Nanobody mutations against a Bacillota HTH-like domain

The target is an HTH-like (helix-turn-helix-like) domain-containing protein from Bacillota, possibly one domain of a longer chain. Its site is a largely helical surface, and the binder is a 113-residue nanobody. All structures and outcomes here are computed, and none has been checked by experiment.

Target sequence: MAEYELGMALREAYNNAKRNEIAMSVHLFGIEHGEEILANHYNIQEIARISGIGQSYGVEVSKGVKLSRFVELKKNQL

Starting nanobody: DVQLVESGGGLVQPGGSLRLSCAASESISRFYLMAWYRQGPGEQRELVAVILRSGSTNYADSVKGRFTISRDNAKNMVYLLMSNLRPEDTAVYYCNRGPSRPWGQGTQVTVSS

Predicted starting complex, target first:
């Protein structure tokens, strides 16, 4: 299930974040995976639910996904 | 996007072992996950194993205890060590960094007595 893998990746982004950079790290996840989420119509709230980081973070993922249409990550970030 | 090339497949008897390799064209250390998938004859592609950036792993129930995913960030390689192979493991195996990213050619594993 595609949301399953993306949920694991989202949890990884969350767990590796510094405490005061959690929202930023979730946004970066959304930017990194946004094209694939949009193209395949994956359910962002399901990704957040599977990740276990708190379903309210679906909003923050969505912000990153929306940004992915306009920005991309620098190659040596993360 | 990163180019991923799978290798190491072949014909093996039931109970045998193989190690698959996945060579990446750029650093894999930044990816949140790397994964192996497989597609058997007439079947849909299914997730086999995941390794997260932290090193944590996850496996499909059908391969738990028999397959091991690992990676070498210095060499930009991901591996799948397959042990105690069964005819049901016959498939083309693919590596990828996300469920819908472009797929490589894969590597054929055939388990036949």
């Amino acid at each position: 299930m595609a949301e399953y893998e993306l949920g694991m990746a989202l949890r990884e982004a969350y767990n590796n974040a510094k405490r005061n950079e959690i929202a930023m790290s979730v946004h970066l996840f959304g930017i990194e995976h946004g094209e694939e989420i949009l193209a395949n119509h994956y359910n962002i709230q399901e990704i957040a639910r599977i990740s276990g980081i708190g379903q309210s973070y679906g909003v923050e993922v969505s912000k990153g996904v929306k940004l992915s249409r306009f920005v991309e990550l620098k190659k040596n970030q993360l | 996007d990163v180019q991923l090339v799978e290798s190491g497949g072949g014909l093996v008897q039931p109970g045998g072992s193989l190690r698959l390799s996945c060579a990446a064209s750029e650093s894999i250390s930044r990816f949140y996950l790397m994964a192996w998938y497989r597609q058997g004859p007439g079947e849909q592609r299914e997730l086999v194993a995941v390794i997260l950036r932290s090193g944590s792993t996850n496996y499909a129930d059908s391969v738990k205890g028999r397959f091991t995913i690992s990676r070498d960030n210095a060499k930009n390689m991901v591996y799948l060590l397959m042990s105690n192979l069964r005819p049901e493991d016959t498939a083309v195996y693919y590596c990828n960094r996300g469920p819908s990213r472009p797929w490589g050619q894969g590597t054929q594993v055939t388990v036949s007595s």

Numbering runs sequentially along each chain, without an antibody scheme. The target site mixes acidic residues (Glu5, Glu12, Glu32, Glu35, Glu36) with nonpolar ones (Met8, Ala9, Ala13, Leu28, Phe29), bordered by Tyr42 and the tail from Leu73 to Leu78. Each trial mutates the working design, the best nanobody so far, and is compared with it.

1. N58I+P99K. Binder Asn58 in CDR2 hydrogen-bonds to target Tyr4 and touches Met8, while Pro99 in CDR3 rests on target Ala2, Glu5, Leu6 and Glu36. The variant ranks far lower, with no reliable pose. Losing a hydrogen bond or putting a charge near Leu6 could be responsible.

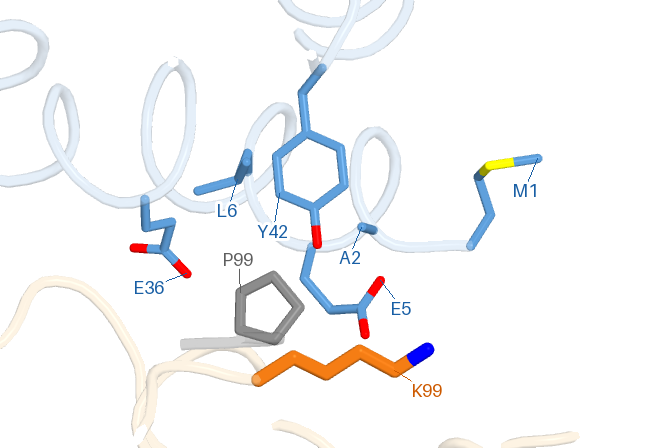
P99K overlaid on the earlier pose near target Glu5, Leu6 and Glu36, with the old side chain gray, the new one orange and target residues blue. Throughout, dashed lines are the polar contacts of just the one model drawn; some don't hold up in repeat predictions, and the text doesn't count them.

2. Y32A+R53W+R97W. Binder Tyr32 in CDR1 lies against target Ala9, Ala13, Phe29, Glu32 and His33. Arg53 in CDR2 contacts target Glu12, and Arg97 in CDR3 forms a salt bridge with Glu32. Predicted binding is much weaker, and the placement is uncertain. Removing both a broadly packed ring and a charge pair probably costs too much.

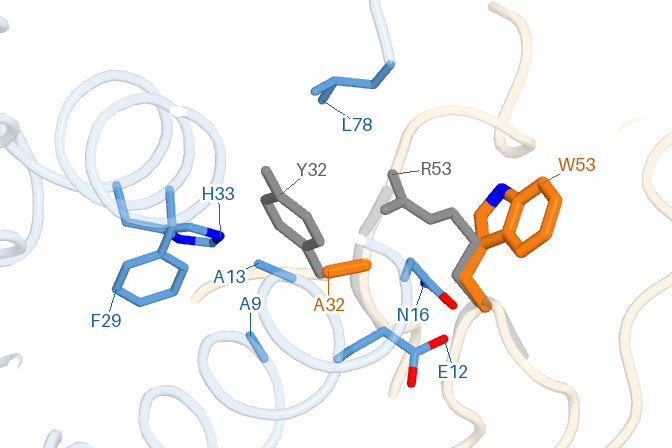
Y32A and R53W overlaid on the earlier pose, near target Glu12, Phe29 and His33.

3. R30Y+R97K. Both arginines, in CDR1 and CDR3, form salt bridges with target Glu32. This is a far poorer predicted binder, without a trustworthy pose. Tyrosine drops the charge, and lysine keeps it but lacks arginine's broad hydrogen-bonding head, so either may weaken the pairing.

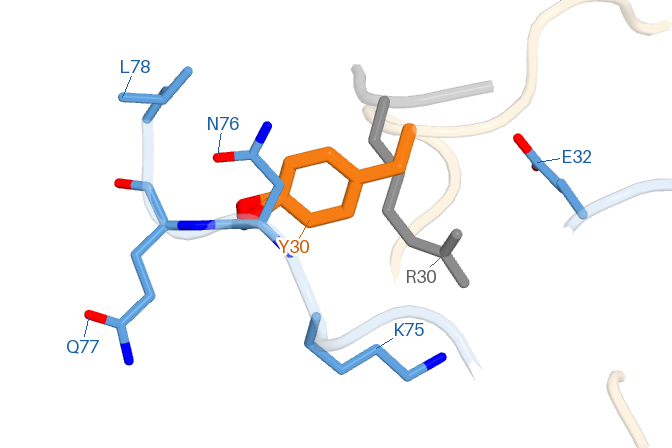
R30Y near target Glu32 and Lys75 to Leu78.

4. L33N+S54R+P99H. Binder Leu33 in CDR1 touches target Glu5 and Ala9, Ser54 in CDR2 hydrogen-bonds to Glu12, and Pro99 sits by Leu6 and Glu36. The combination is predicted to bind much worse and finds no dependable placement. Polar replacements for leucine and proline may suit their partly nonpolar surroundings poorly.

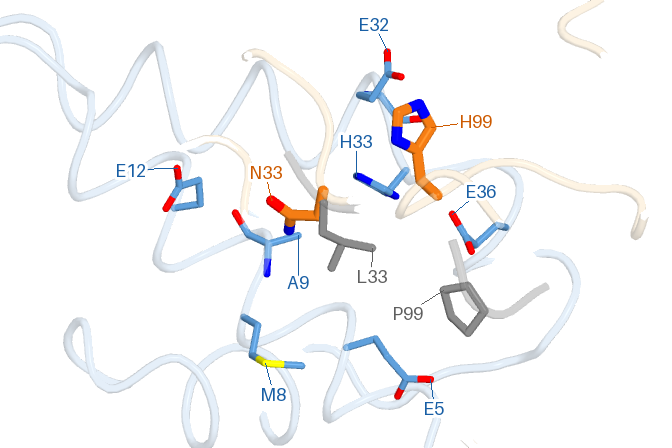
P99H and L33N overlaid on the earlier pose, near target Glu5, Ala9 and Glu36.

5. R97G+P99V. Binder Arg97 pairs with target Glu32, and Pro99 lies against the first helix and Glu36. The ranking falls steeply, and the pose is unresolved. Glycine cannot form the salt bridge, and both mutations may loosen CDR3.

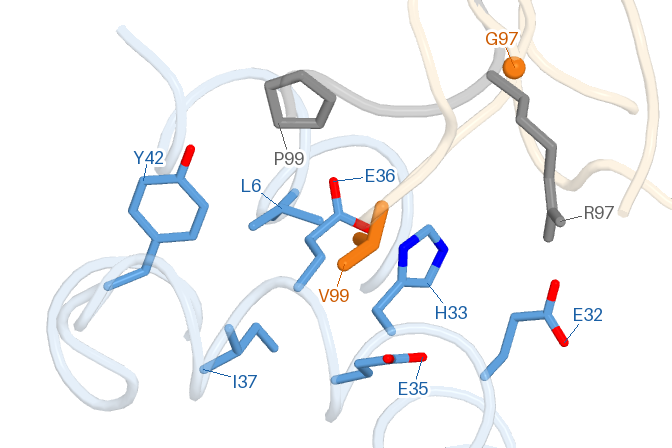
P99V and R97G overlaid on the earlier pose, near target Leu6, Glu32 and Glu36.

6. L52V+R97K. Binder Leu52 in CDR2 leans on target Glu12, and Arg97 bridges to Glu32. The pair is predicted to bind far more weakly, with no credible pose. Both mutations are conservative but shorten the side chain, suggesting that reach matters at one or both positions.

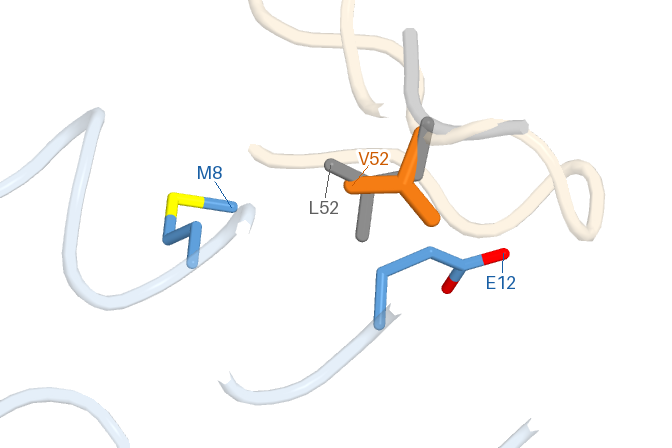
L52V near target Met8 and Glu12.

7. R30D+R53Y. Binder Arg30 pairs with target Glu32, while Arg53 touches Glu12 and hydrogen-bonds to it through the backbone. The variant ranks far lower and cannot be placed reliably. Aspartate would likely repel Glu32, and tyrosine removes another positive charge facing an acidic surface.

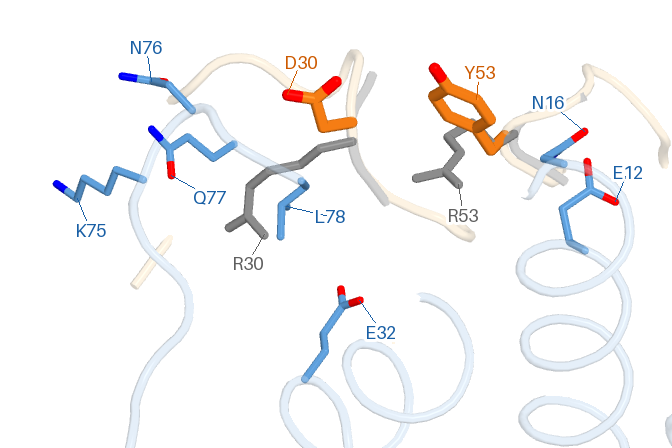
R30D and R53Y near target Glu12, Glu32 and Lys75.

8. R53K+S54Y. Both binder residues make backbone hydrogen bonds to target Glu12, to which Arg53 adds packing and Ser54 a side-chain bond. The variant is predicted to bind more tightly and becomes the working design. The backbone bonds persist, Lys53 hydrogen-bonds to target Gln77, and Tyr54 lies against Glu12 and Asn16. Binder Gly55 and Ser56 gain backbone bonds to Glu12, and Leu52 reaches Ala9, although Tyr32 loses Ala9 and Ser100 its bond to Asn40. CDR2 seems to close more fully around the glutamate, an effect neither mutation can claim alone.

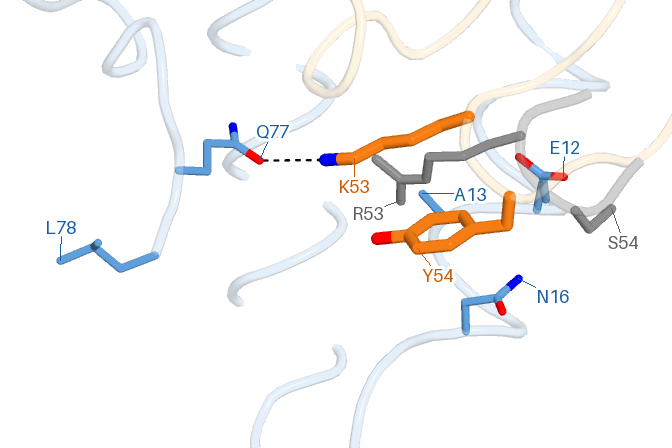
S54Y and R53K near target Glu12, Asn16 and Gln77.

9. S56R+G98R+S100K. Binder Ser56 hydrogen-bonds to target Glu12. In CDR3, Gly98 grazes Glu36, and Ser100 bonds to Glu36 and Tyr42. The result is a much poorer predicted binder with an unreliable pose. Positive charge looks suited to these glutamates, but long side chains may crowd loops that approach closely through their backbones.

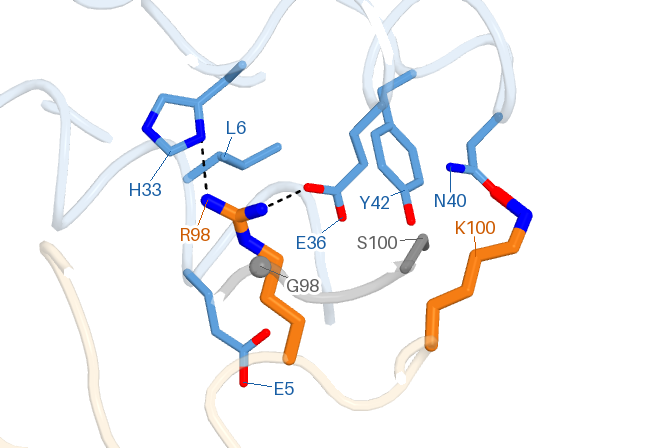
S100K and G98R near target Glu36, Asn40 and Tyr42.

10. S27E+S56H. Binder Ser27 in CDR1 brushes target Asn76, and Ser56 bonds to Glu12 through backbone and side chain. This variant ranks lower. Yet Glu27 touches and hydrogen-bonds to Asn76, and His56 keeps the Glu12 bonds while adding packing. The contacts do not explain the decline.

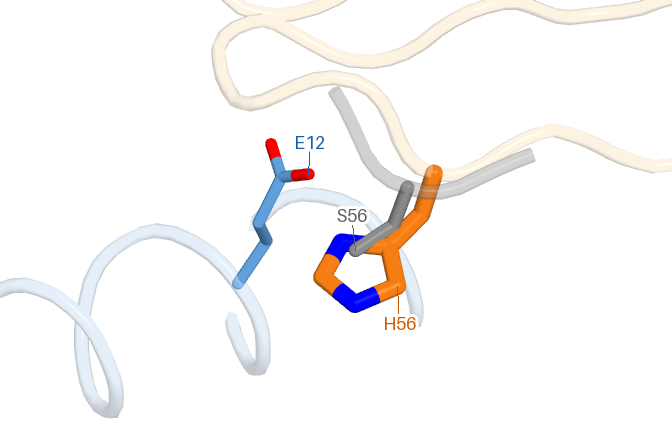
S56H beside target Glu12.

11. S29Q+S56T. Binder Ser29 in CDR1 has no consistent partner, and Ser56 hydrogen-bonds to target Glu12. The pair is predicted to bind better and is carried forward. Gln29 only skims target Gln77 and Leu78, while Thr56 retains serine's bonds. Binder Tyr37 loses its hydrogen bond to Glu5, and Pro99 eases off Glu36. Branched threonine might steady the loop, but the contacts offer no clear reason for the gain.

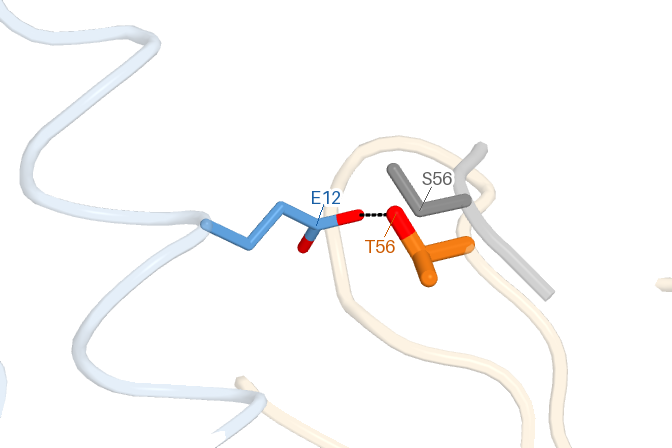
S56T beside target Glu12.

12. P99Y+S100F+R101A. In the working design, Pro99 lightly touches target Glu36 and Tyr42, Ser100 hydrogen-bonds to Asn40, and Arg101 bonds to the backbone of Glu32. The variant is a better predicted binder, and all three mutations are kept. Tyr99 rests on target Ala2 and Glu36, with backbone bonds to Glu36 and Asn40. Phe100 covers His33, Glu35 and Glu36, while Ala101 just grazes Glu35. Rings can lie along the nonpolar stems of glutamates, and this wider coverage plausibly outweighs the lost side-chain bonds.

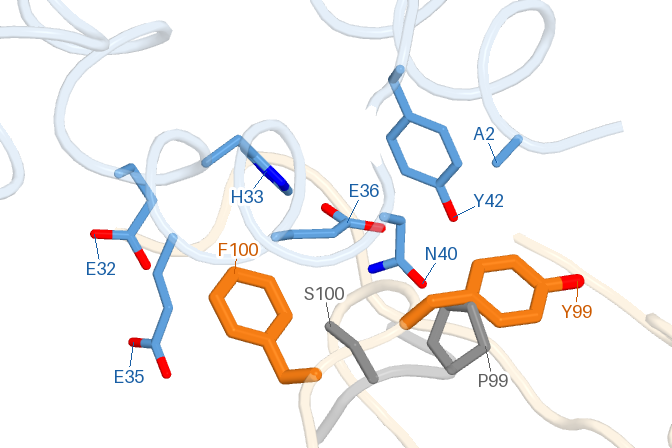
P99Y and S100F near target Ala2, His33, Glu35 and Glu36.

13. G55S+R97Y. Binder Gly55 makes a backbone hydrogen bond to target Glu12, and Arg97 pairs with Glu32. Predicted binding is far weaker, leaving no dependable pose. Tyrosine forfeits the salt bridge, and serine may strain a turn suited to glycine.

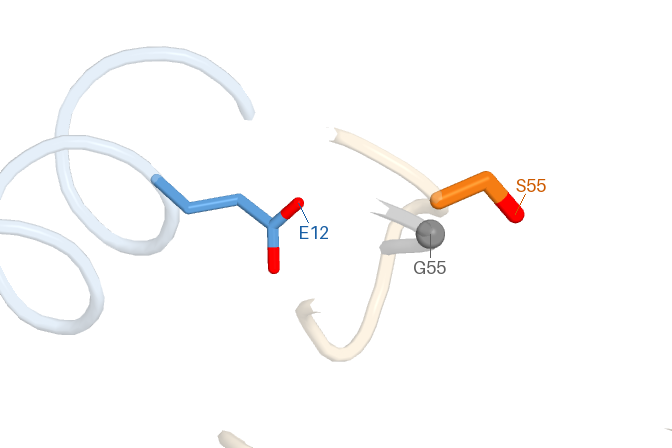
G55S beside target Glu12.

14. Y32R+F100W. Binder Tyr32 sits against target Ala13, Leu28, Phe29, Glu32 and His33, and Phe100 covers His33, Glu35 and Glu36. The design ranks far lower. In a shifted pose, Arg32 gains a salt bridge and backbone bond to Glu32 and touches Ala9, but leaves Ala13 and Leu28. Trp100 retains only Glu36. Binder Arg30 loses its Glu32 bridge, and Glu26 and Gln29 lose target Lys75 and Leu78, respectively. The new charge pair apparently displaces an existing one while packing suffers.

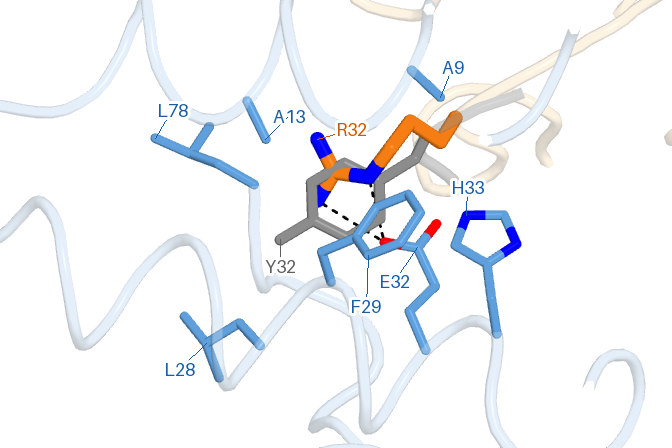
Y32R near target Leu28, Phe29, Glu32 and His33.

15. E26Y+G55A+F100W. Binder Glu26 in CDR1 touches target Lys75, Gly55 bonds to Glu12, and Phe100 lies over His33, Glu35 and Glu36. The combination is predicted to bind much worse, and its placement is doubtful. Every side chain grows, so crowding is possible, and the negative charge beside Lys75 disappears.

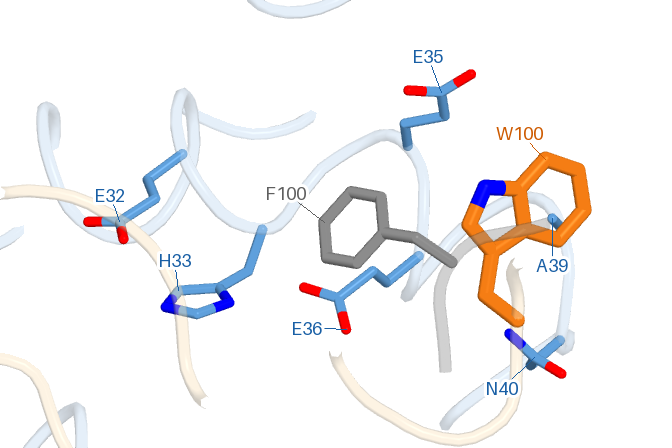
F100W near target His33, Glu35 and Glu36.

16. L52I+F100W. Binder Leu52 fits against target Met8, Ala9 and Glu12, and Phe100 against His33, Glu35 and Glu36. Here the ranking drops sharply, with no secure pose. Tryptophan at 100 recurs across poor variants and may be too large, though isoleucine's different branching could also disturb CDR2.

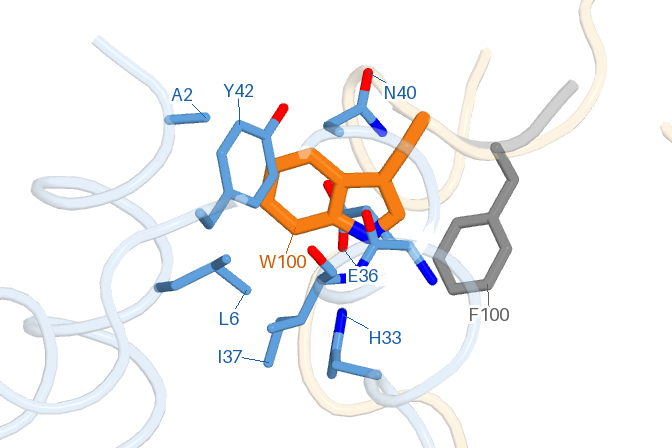
F100W overlaid on the earlier pose, near target His33, Glu36 and Tyr42.

17. F31W+Y32L+Y54W. Binder Phe31 in CDR1 brushes target Glu32, Tyr32 occupies the patch around Phe29, and Tyr54 lies on Glu12 and Asn16. The variant is a far poorer predicted binder and has no settled pose. Leucine may not replace a flat ring, and the tryptophans may be too bulky.

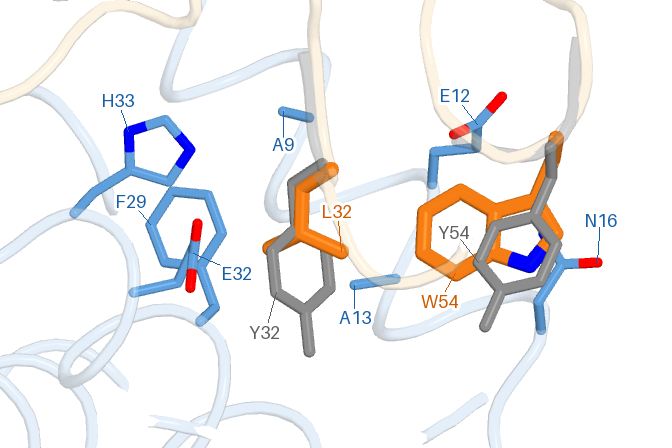
Y32L and Y54W overlaid on the earlier pose, near target Glu12, Asn16 and Phe29.

18. E26Y+Y32E+N58Y. Binder Glu26 touches target Lys75, Tyr32 rests by Phe29 and Glu32, and Asn58 meets Met8. This design is predicted to bind far more weakly, without a reliable placement. One likely cost is an acid set into a partly nonpolar patch beside the target's own glutamate.

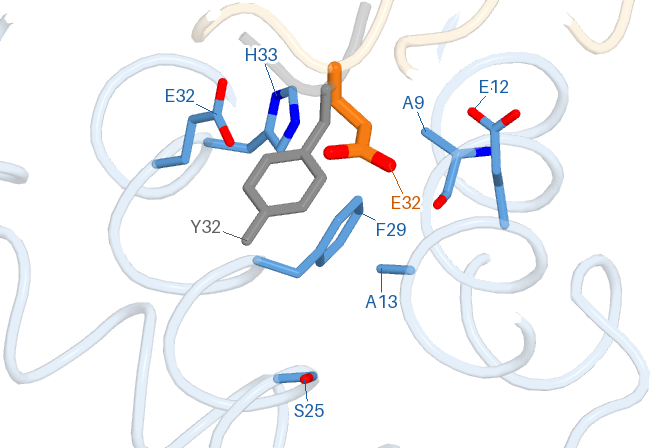
Y32E near target Phe29, Glu32 and His33.

The best design comes from trial 12 and carries S29Q+R53K+S54Y+S56T+P99Y+S100F+R101A. It ranks far higher than the start, and its interface is predicted with confidence.

Final nanobody: DVQLVESGGGLVQPGGSLRLSCAASESIQRFYLMAWYRQGPGEQRELVAVILKYGTTNYADSVKGRFTISRDNAKNMVYLLMSNLRPEDTAVYYCNRGYFAPWGQGTQVTVSS

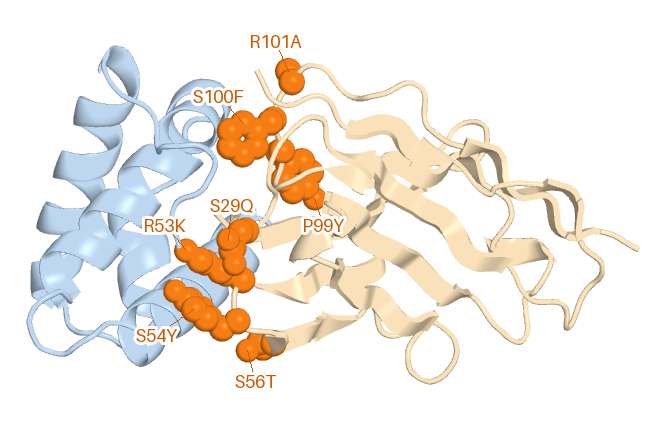
The final complex, with the target pale blue, the binder pale orange and side chains that differ from the start shown as orange spheres.

Because mutations always came in groups, what this target wants at any single position remains an inference. Around target Glu12, the predictions favor a CDR2 that supplies backbone hydrogen bonds from positions 53 to 56, with lysine at 53, tyrosine at 54, glycine at 55 and a small hydroxyl side chain, preferably threonine, at 56. Binder Leu52, Asn58, Leu33 and Leu47 complete the packing along that helix.

At target Glu32, they favor salt bridges from binder Arg30 and Arg97, with Tyr32 covering the neighboring patch around Ala13, Leu28 and Phe29. Near target His33, Glu35 and Glu36, they favor tyrosine at 99 and phenylalanine at 100, accompanied by alanine at 101.

The predictions argue against replacing Arg30, Tyr32 or Arg97, even with lysine at 97, and against reshaping Leu52, enlarging Gly55, or using bulky residues at 56 or tryptophan at 100. Although the site is acidic, adding positive charge does not by itself improve predicted binding, and extra contacts alone do not guarantee a higher rank.